Our starting design was a nanobody of 126 residues, and the modelling could not settle on where it sat against its target, the delta subunit of phenylphosphate carboxylase from the PVC group.

The target's sequence: MRLSIKKRAARVEVVVFDVDGVLTRGDIVYGPGGEWKVFNVHDGHGFKLAVRGGLKLALITGRTSESVVRRARELEVDVLMDGVKRKNLAIRELCKKMSVKPESVCFVGDDVVDLPAMAAVGFPVAVANAVEEVRDQAAWITTRRGGEGAAREVIELILKSKGLWANVLKRYVGGFDEE

The starting nanobody: QVQLVESGGGLVQAGGSLRLSCAASGRTGSLGFMGWFRQAQGKEREFVATIRLRSGTTYYTNSVKGRFTISRDDATNTVYLQMNSLKPEDTAIYYCAADPSDFIWLRLYSVEPDYWGQGTQVTVSS

Predicted complex (target, then binder):
């Protein structure tokens, strides 16, 4: 029997997200100051919950954008890997720098350029809008689409699988306990 | 294997300018970027500016964009940080950093550049 999704998610120490099509709907808007991107607020709060839960966060993108850097800083992302041509090599270097094994890395992708990174990690995830080749290689496929809560969904799965979800929620319910 | 030496720090009045230098020696050919980080008293070290050594592409944190300029001299393996329109908030120890990878390191926990200088103090008086 294959390793369960819960066991794969529970081993995760670092979550790596592609940007376009994962944190966004995949639209590119050109405007004053360059590329504009639309990010999802539930994903944003998910990132803060991940940090509170002790997860490391990284973003990978083949593009460069001021909006991505701004977003990564707002969300306390540890590393932004932009302008990346070979995502599997970027994952390998990230693992070396963070002193983590690939088995403890989750990568979330949507398109064929993500296939090398997905092959390099222990928990490859596809967003609902991912192309067929990426969904076929994923250990898990989100129910929500990129830019529409998919990243939040992945973070929730990981925190729940590690037994940390109740703890990161405590500040919102513990002072006014409804249980 | 790579040594970084900063210079150019000092005391300056608000609105003034300083130019920091960072000379790299040793196995500099393997470096992917060089850059500057700073640490104010009582705060975490933060990213200021980087230059990608292969492409020359530069990147800045928002609070210094338009005021600071990073540049390099390939002949001497030296990068510079020209700091204009300085504010008291720019007061910090400025560290030169370098790494073989071409990443943007946004937080300095277990993921930081391989090589660091000793730092140089910049103090901006009001």
């Amino acid at each position: 029997m294959r390793l369960s999704i819960k066991k794969r998610a529970a081993r995760v120490e670092v979550v790596v997200f592609d940007v376009d099509g994962v944190l966004t709907r995949g639209d590119i808007v050109y405007g004053p100051g360059g590329e504009w991107k639309v990010f999802n607020v539930h994903d944003g709060h998910g990132f803060k919950l991940a940090v509170r839960g002790g997860l490391k966060l990284a973003l990978i993108t083949g593009r460069t954008s001021e909006s991505v850097v701004r977003r990564a800083r707002e969300l306390e992302v540890d590393v932004l890997m932009d302008g990346v041509k070979r995502k599997n090599l970027a994952i390998r270097e990230l693992c070396k720098k963070m002193s983590v094994k690939p088995e403890s890395v989750c990568f979330v992708g949507d398109d064929v350029v993500d296939l090398p990174a997905m092959a390099a990690v222990g928990f490859p995830v596809a967003v609902a809008n991912a192309v067929e080749e990426v969904r076929d290689q994923a250990a898990w496929i989100t129910t929500r689409r990129g830019g529409e809560g998919a990243a939040r969904e992945v973070i929730e799965l990981i925190l729940k699988s590690k037994g940390l979800w109740a703890n990161v929620l405590k500040r919102y319910v513990g002072g006014f306990d409804e249980e | 294997q790579v040594q970084l030496v900063e210079s150019g720090g000092g005391l300056v009045q608000a609105g003034g300018s300083l130019r920091l230098s960072c000379a790299a020696s040793g196995r500099t050919g393997s470096l992917g970027f060089m850059g500057w980080f700073r640490q104010a008293q009582g705060k975490e070290r933060e990213f200021v500016a980087t230059i990608r050594l292969r492409s020359g592409t530069t990147y800045y944190t928002n609070s210094v964009k338009g005021r600071f300029t990073i540049s390099r001299d390939d002949a001497t393996n030296t990068v510079y940080l020209q700091m204009n329109s300085l504010k008291p908030e720019d007061t910090a120890i400025y560290y030169c950093a370098a790494d073989p990878s071409d990443f943007i390191w946004l937080r300095l926990y277990s993921v930081e550049p391989d090589y660091w200088g000793q730092g140089t103090q910049v103090t901006v008086s009001s």

Every gain, loss and tie described here, like every structure, is a computational estimate rather than a measurement. Residues are numbered sequentially along each chain, not by an antibody scheme. Each mutant was made from the best design so far, the incumbent, and compared with it.

## Mutant 1: CDR2 and CDR3

Introduced into this binder, Tyr59→Lys, Phe103→Asn and Leu106→Ser were a setback for predicted binding. All three traded greasy or aromatic side chains for polar ones, perhaps removing surface that could be buried. Neither design could be placed reliably, so we had no contacts to check that against.

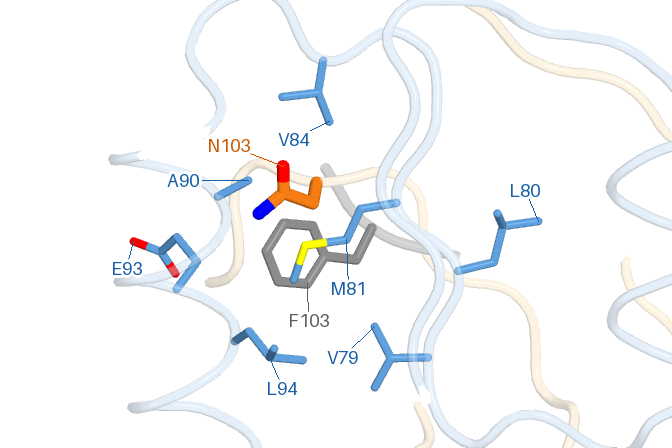
Phe103→Asn, with the old side chain gray, the new one orange, and target residues including Val79, Met81 and Leu94 blue. In every panel, a dashed line is a polar contact in that particular model; the text counts only contacts that most of the models share.

## Mutant 2: position 106

With Leu106→Phe in place, the target was predicted to be engaged better than by the incumbent. Now we had a definite pose. The new CDR3 ring lay against the target's helical Ala72 and Arg73 and its Val77, Asp78 and Val79, while the backbone hydrogen-bonded to that of Asp78. A larger, flatter side chain plausibly filled this junction of helix, loop and strand better than leucine. Phe106 was carried forward.

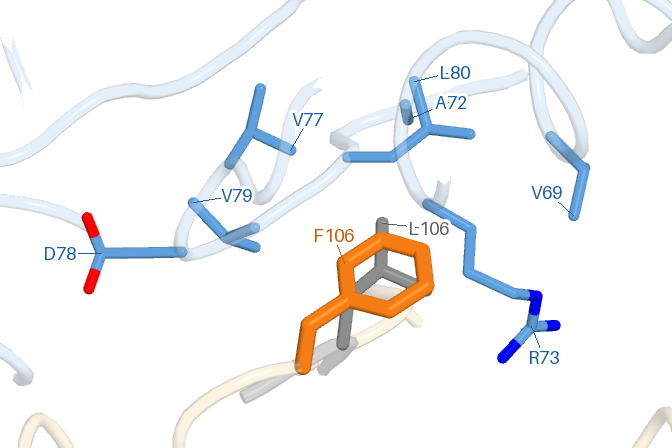
Leu106→Phe among target Ala72, Arg73, Val77, Asp78 and Val79.

## Mutant 3: two CDR3 rings

The predicted effect of Phe103→His and Phe106→Tyr on binding was severely detrimental. The binder's Phe103 had rested on target Val79, Met81, Ala90 and Glu93, between a strand and a helix. With both rings changed, the pose became uncertain again. Both replacements add polar groups, which these largely nonpolar sites may tolerate poorly, though we cannot divide the blame.

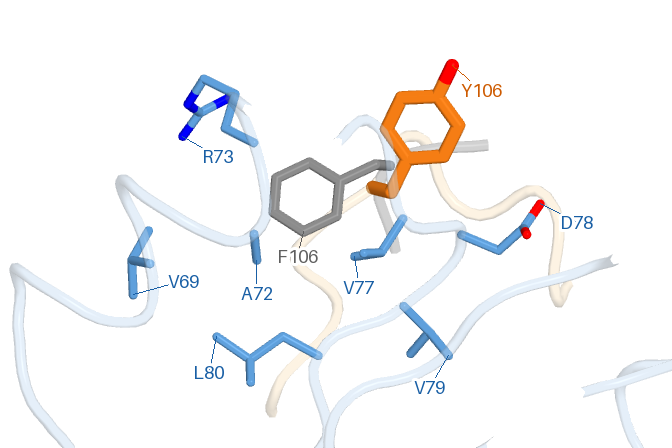
Phe106→Tyr, laid onto the earlier design's pose, with target Ala72, Arg73, Val77 and Val79.

## Mutant 4: positions 31, 100 and 101

Introduced together, Leu31→Ile, Pro100→Thr and Ser101→Thr were an improvement for modelled binding. Binder positions 31 and 100 had no lasting contact before or after, and position 101 went from grazing target Glu93 to grazing Lys97 as well.

Elsewhere, the binder's Phe103 reached target Leu94, its Arg54 hydrogen-bonded to the backbone of target Asp82, and its Asp99 no longer sat near the like charge of target Glu93. Those shifts suggest a reseating of the loops. All three changes were kept.

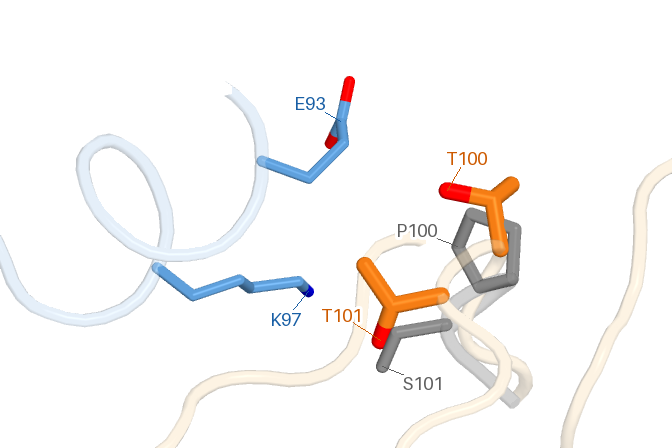
Ser101→Thr and Pro100→Thr beside target Glu93 and Lys97.

## Mutant 5: position 112

With Glu112→Tyr in CDR3, the target was engaged worse in the prediction than by the incumbent. The glutamate's backbone had hydrogen-bonded to target Lys97, whereas the tyrosine only brushed that residue. Losing the bond, along with a negative charge near a lysine, probably accounted for the decline.

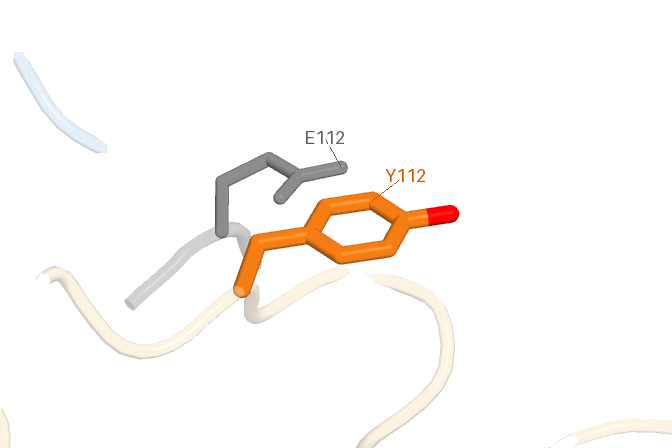
Glu112→Tyr, with no target residue near enough to draw.

## Mutant 6: positions 99 and 103

The computed effect of Asp99→Leu and Phe103→Gly on binding was strongly detrimental. The binder's Asp99 had formed a salt bridge with target Lys97, and its Phe103 had covered target Val79, Met81, Ala90, Glu93 and Leu94. Leucine has no charge to offer and glycine no side chain, and the mutant found no dependable pose.

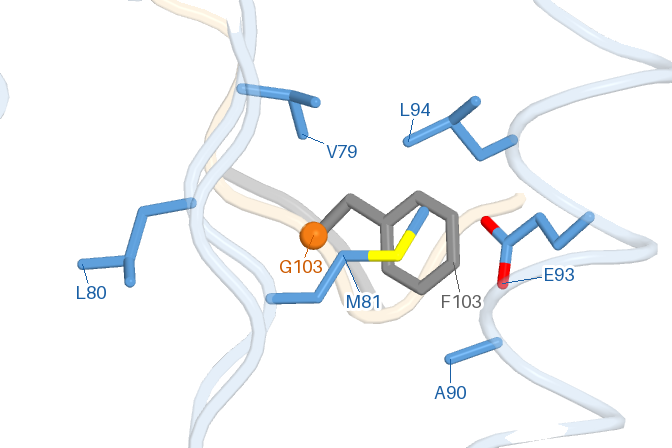
Phe103→Gly with target Val79, Met81, Ala90, Glu93 and Leu94.

## Mutant 7: positions 54 and 103

Introduced into the incumbent, Arg54→Lys and Phe103→Gly were a predicted setback for binding. Arg54, in CDR2, had held target Asp82 through a salt bridge and a hydrogen bond to its backbone. Once more the pose was unresolved. Since this mutant and the previous one both lacked the ring at 103, an emptied hydrophobic site is the natural suspect.

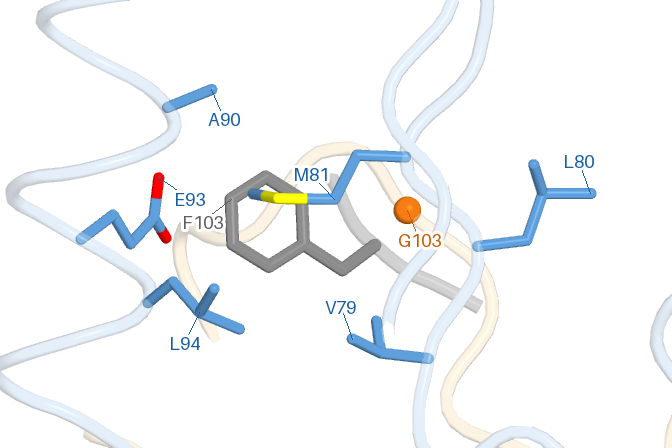
Phe103→Gly facing target Val79, Leu80, Met81 and Leu94.

## Mutant 8: positions 112 and 113

With Glu112→Tyr and Pro113→Phe in place, the target was predicted to be engaged far better than by the incumbent. Recall that this tyrosine had hurt on its own. Here it preserved the backbone hydrogen bond to target Lys97 and also lay against that residue. Yet the binder's Phe113 made no persistent contact, where the proline had just grazed Lys97.

Replacing a rigid proline may have let CDR3 present the tyrosine differently. The binder's Phe106 also gained target Leu80, although its Arg54 lost the hydrogen bond to the Asp82 backbone and its Arg107 lost a salt bridge to target Asp78. We carried both changes forward.

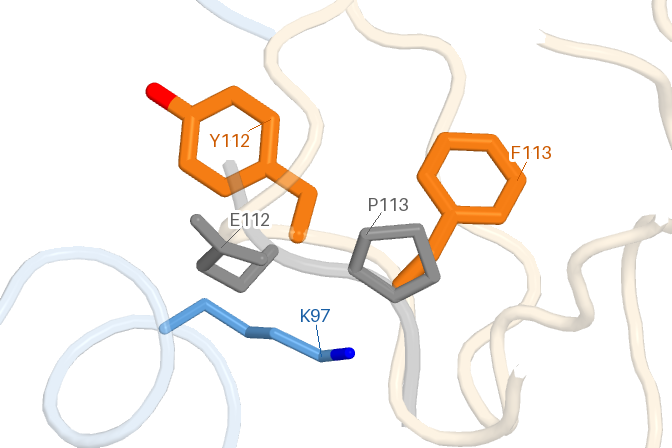
Glu112→Tyr and Pro113→Phe beside target Lys97.

## Mutant 9: two glutamines

The effect of Thr101→Gln and Tyr112→Gln on predicted binding was sharply detrimental. Position 101 added packing against target Glu93 to its contact with Lys97, but position 112 stopped packing on Lys97 and kept only its backbone bond. Although the binder's Arg107 regained target Asp78, its Phe103 and Phe106 lost target Leu94 and Leu80, respectively. The polar gains apparently could not repay the hydrophobic losses.

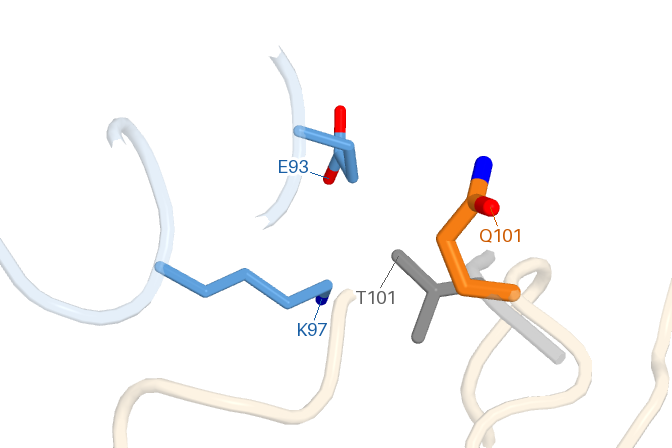
Thr101→Gln with target Glu93 and Lys97.

## Mutant 10: position 55

Introduced into CDR2, Ser55→Thr was an essentially neutral change for computed binding. Neither residue stayed in touch with the target, so the extra methyl group presumably had little to do. The salt bridge from binder Arg107 to target Asp78 returned without evident benefit, and the incumbent stood.

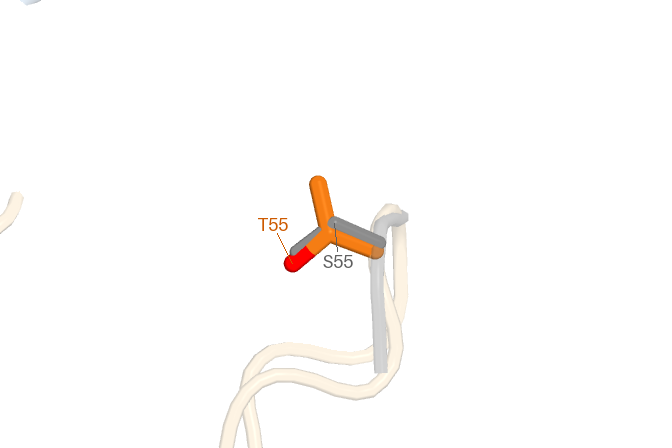
Ser55→Thr, with no target residue within drawing distance.

## Mutant 11: positions 33 and 99

With Phe33→Ile and Asp99→Leu in place, modelled engagement was far worse than the incumbent's. Leucine still leaned on target Lys97 but could not replace the aspartate's salt bridge. The binder's Trp105 lost target Met98, and its Phe106 exchanged packing on target Leu80 for Asp78. The missing charge is a likely cause, but Phe33, in CDR1, may have supported the binder's own loops, although neither it nor the isoleucine held the target.

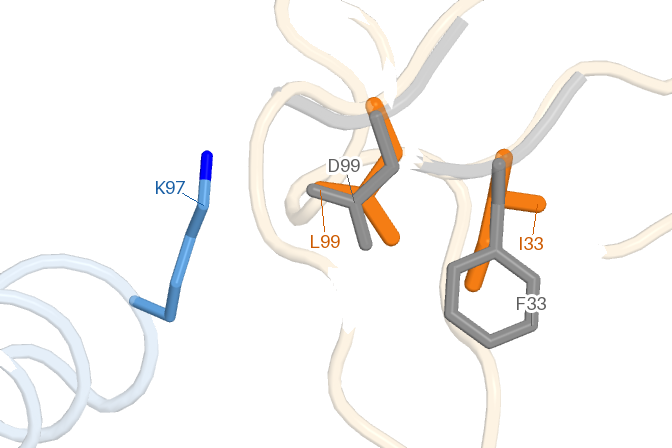
Asp99→Leu and Phe33→Ile with target Lys97.

## Mutant 12: positions 105 and 114

The predicted effect of Trp105→Tyr and Asp114→Glu on binding was heavily detrimental. In CDR3, the tryptophan had stretched from target Val79 to the helical Leu94, Lys97 and Met98, and the smaller tyrosine kept only Val79. The aspartate had paired with target Lys97, while the longer glutamate sat near the like charge of target Glu93. Both changes look conservative, yet size and reach seem to have mattered.

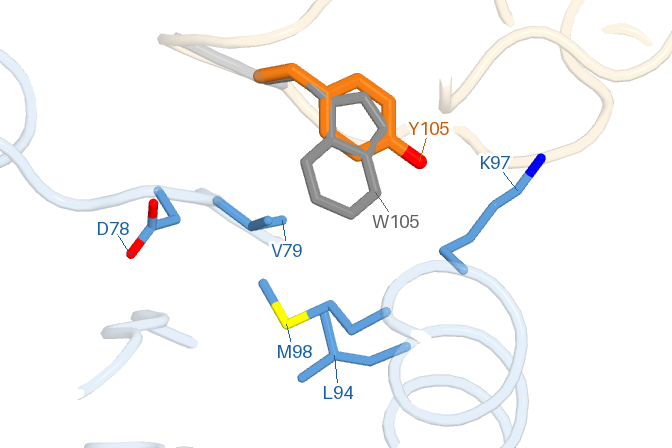
Trp105→Tyr among target Val79, Leu94, Lys97 and Met98.

## Mutant 13: two tyrosines

Introduced into CDR3, Thr101→Tyr and Ile104→Tyr were a large setback for predicted binding. The local contacts do not explain it. Tyr101 kept target Lys97 and added packing and a hydrogen bond with Glu93. Tyr104 kept the isoleucine's packing and backbone bond with target Leu80 and added Val69 and Asp82. Farther off, the binder's Arg54 lost its salt bridge to Asp82 and its Phe103 lost target Leu94, so the added bulk may have displaced better interactions.

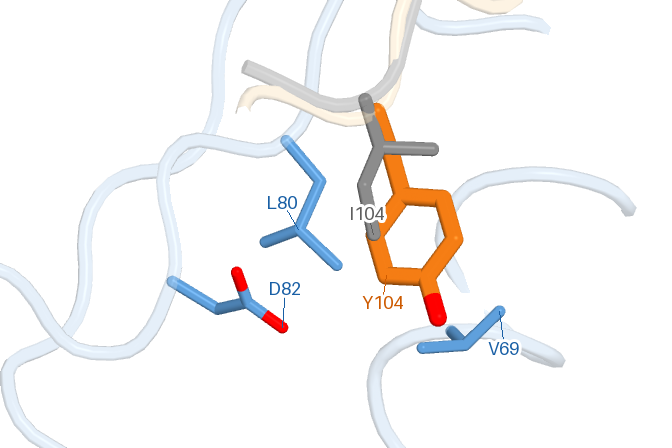
Ile104→Tyr with target Val69, Leu80 and Asp82.

## Mutant 14: back to 54 and 103

With Arg54→Lys and Phe103→Leu in place, the target was expected to be engaged far worse than by the incumbent. Lysine kept the charge but dropped the salt bridge to target Asp82. Leucine held the target's strand at Val79 and Met81 but let go of Ala90, Glu93 and Leu94 on the helix. Each side chain may simply have been too short.

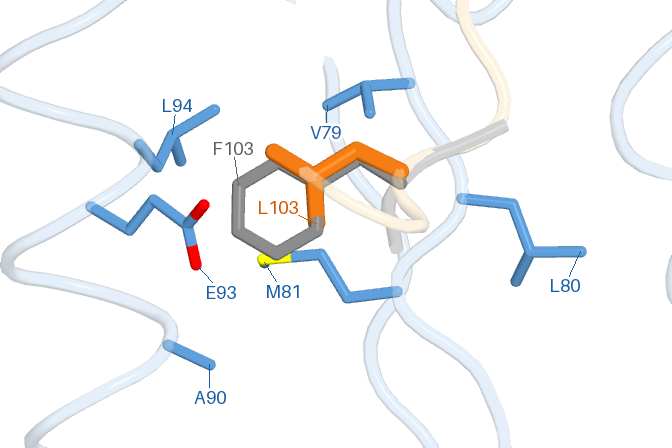
Phe103→Leu with target Val79, Met81, Ala90, Glu93 and Leu94.

## Mutant 15: positions 32 and 109

The computed effect of Gly32→Lys and Tyr109→Pro on binding was favorable. Neither position, one in CDR1 and one in CDR3, had a stable target contact before or after. However, the binder's Arg107 now packed against target Val77 and Asp78, and its Tyr112 took over target Met98 from Trp105. Removing a glycine and adding a proline both restrict the backbone, which may have steadied the loops. Both changes were kept.

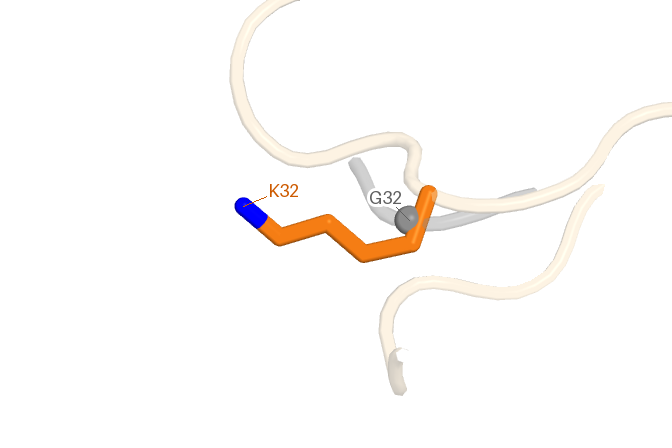
Gly32→Lys, with no target residue close enough to show.

## Mutant 16: positions 59 and 107

Introduced into this binder, Tyr59→Arg and Arg107→Lys were about neutral for predicted binding. In CDR2, a glancing contact with target Arg73 became a meeting of like charges. Lys107 lost target Val77 and the salt bridge to Asp78, but still packed on Glu76 and Asp78 and hydrogen-bonded to the Glu76 backbone. That bond, and a new one from binder Thr101 to target Glu93, may have compensated. The incumbent stayed.

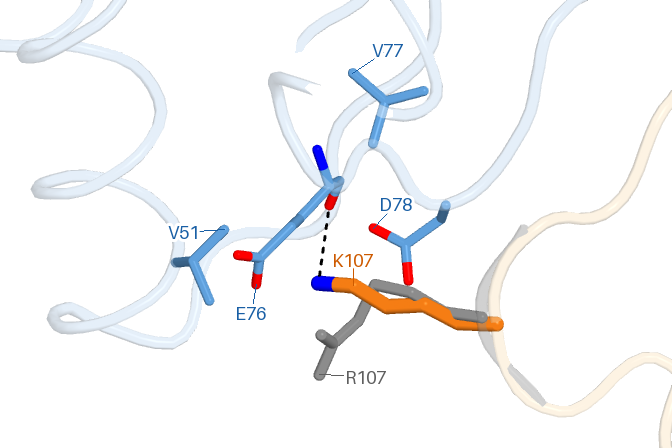
Arg107→Lys beside target Glu76, Val77 and Asp78.

## What this target wants

The best design overall was mutant 15, with a confidently modelled interface and far better predicted binding than the start. It carried Leu31→Ile, Gly32→Lys, Pro100→Thr, Ser101→Thr, Leu106→Phe, Tyr109→Pro, Glu112→Tyr and Pro113→Phe.

Its sequence: QVQLVESGGGLVQAGGSLRLSCAASGRTGSIKFMGWFRQAQGKEREFVATIRLRSGTTYYTNSVKGRFTISRDDATNTVYLQMNSLKPEDTAIYYCAADTTDFIWFRLPSVYFDYWGQGTQVTVSS

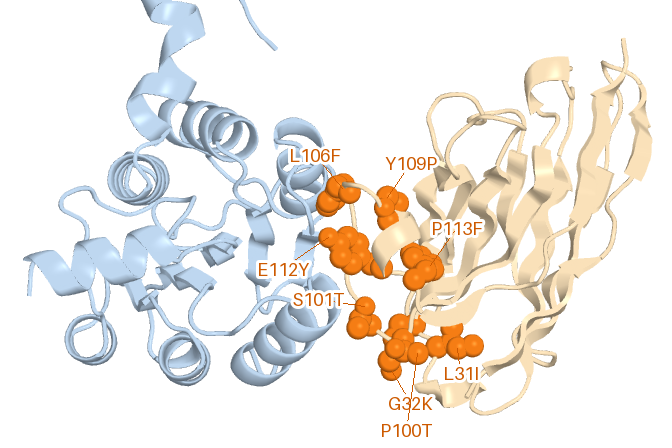
The final complex, with the target pale blue, the binder pale orange and side chains that differ from the start as orange spheres.

The predictions favor a CDR3 that runs along the target's strand, with binder positions 104 and 106 bonded backbone to backbone with target Leu80 and Asp78. They favor large, mostly nonpolar rings there: Phe106 toward target Ala72 and Arg73, and Phe103 and Trp105 spanning from the strand to the helix bearing Leu94.

Around that core, they favor surrounding target Lys97 with the binder's Asp99, Asp114 and Tyr112, the tyrosine helping only when Pro113→Phe came with it. At the edges, the binder's Arg52 and Arg107 paired with target Asp82 and Asp78, though the latter bridge appeared dispensable. Positions with no steady contact deserve attention too, probably because they shape the loops.

The things to avoid are inferred mostly from combined changes: smaller or more polar side chains at 103, 105 and 106, replacement of the aspartates at 99 and 114, and extra bulk at 101 and 104, even when it adds contacts.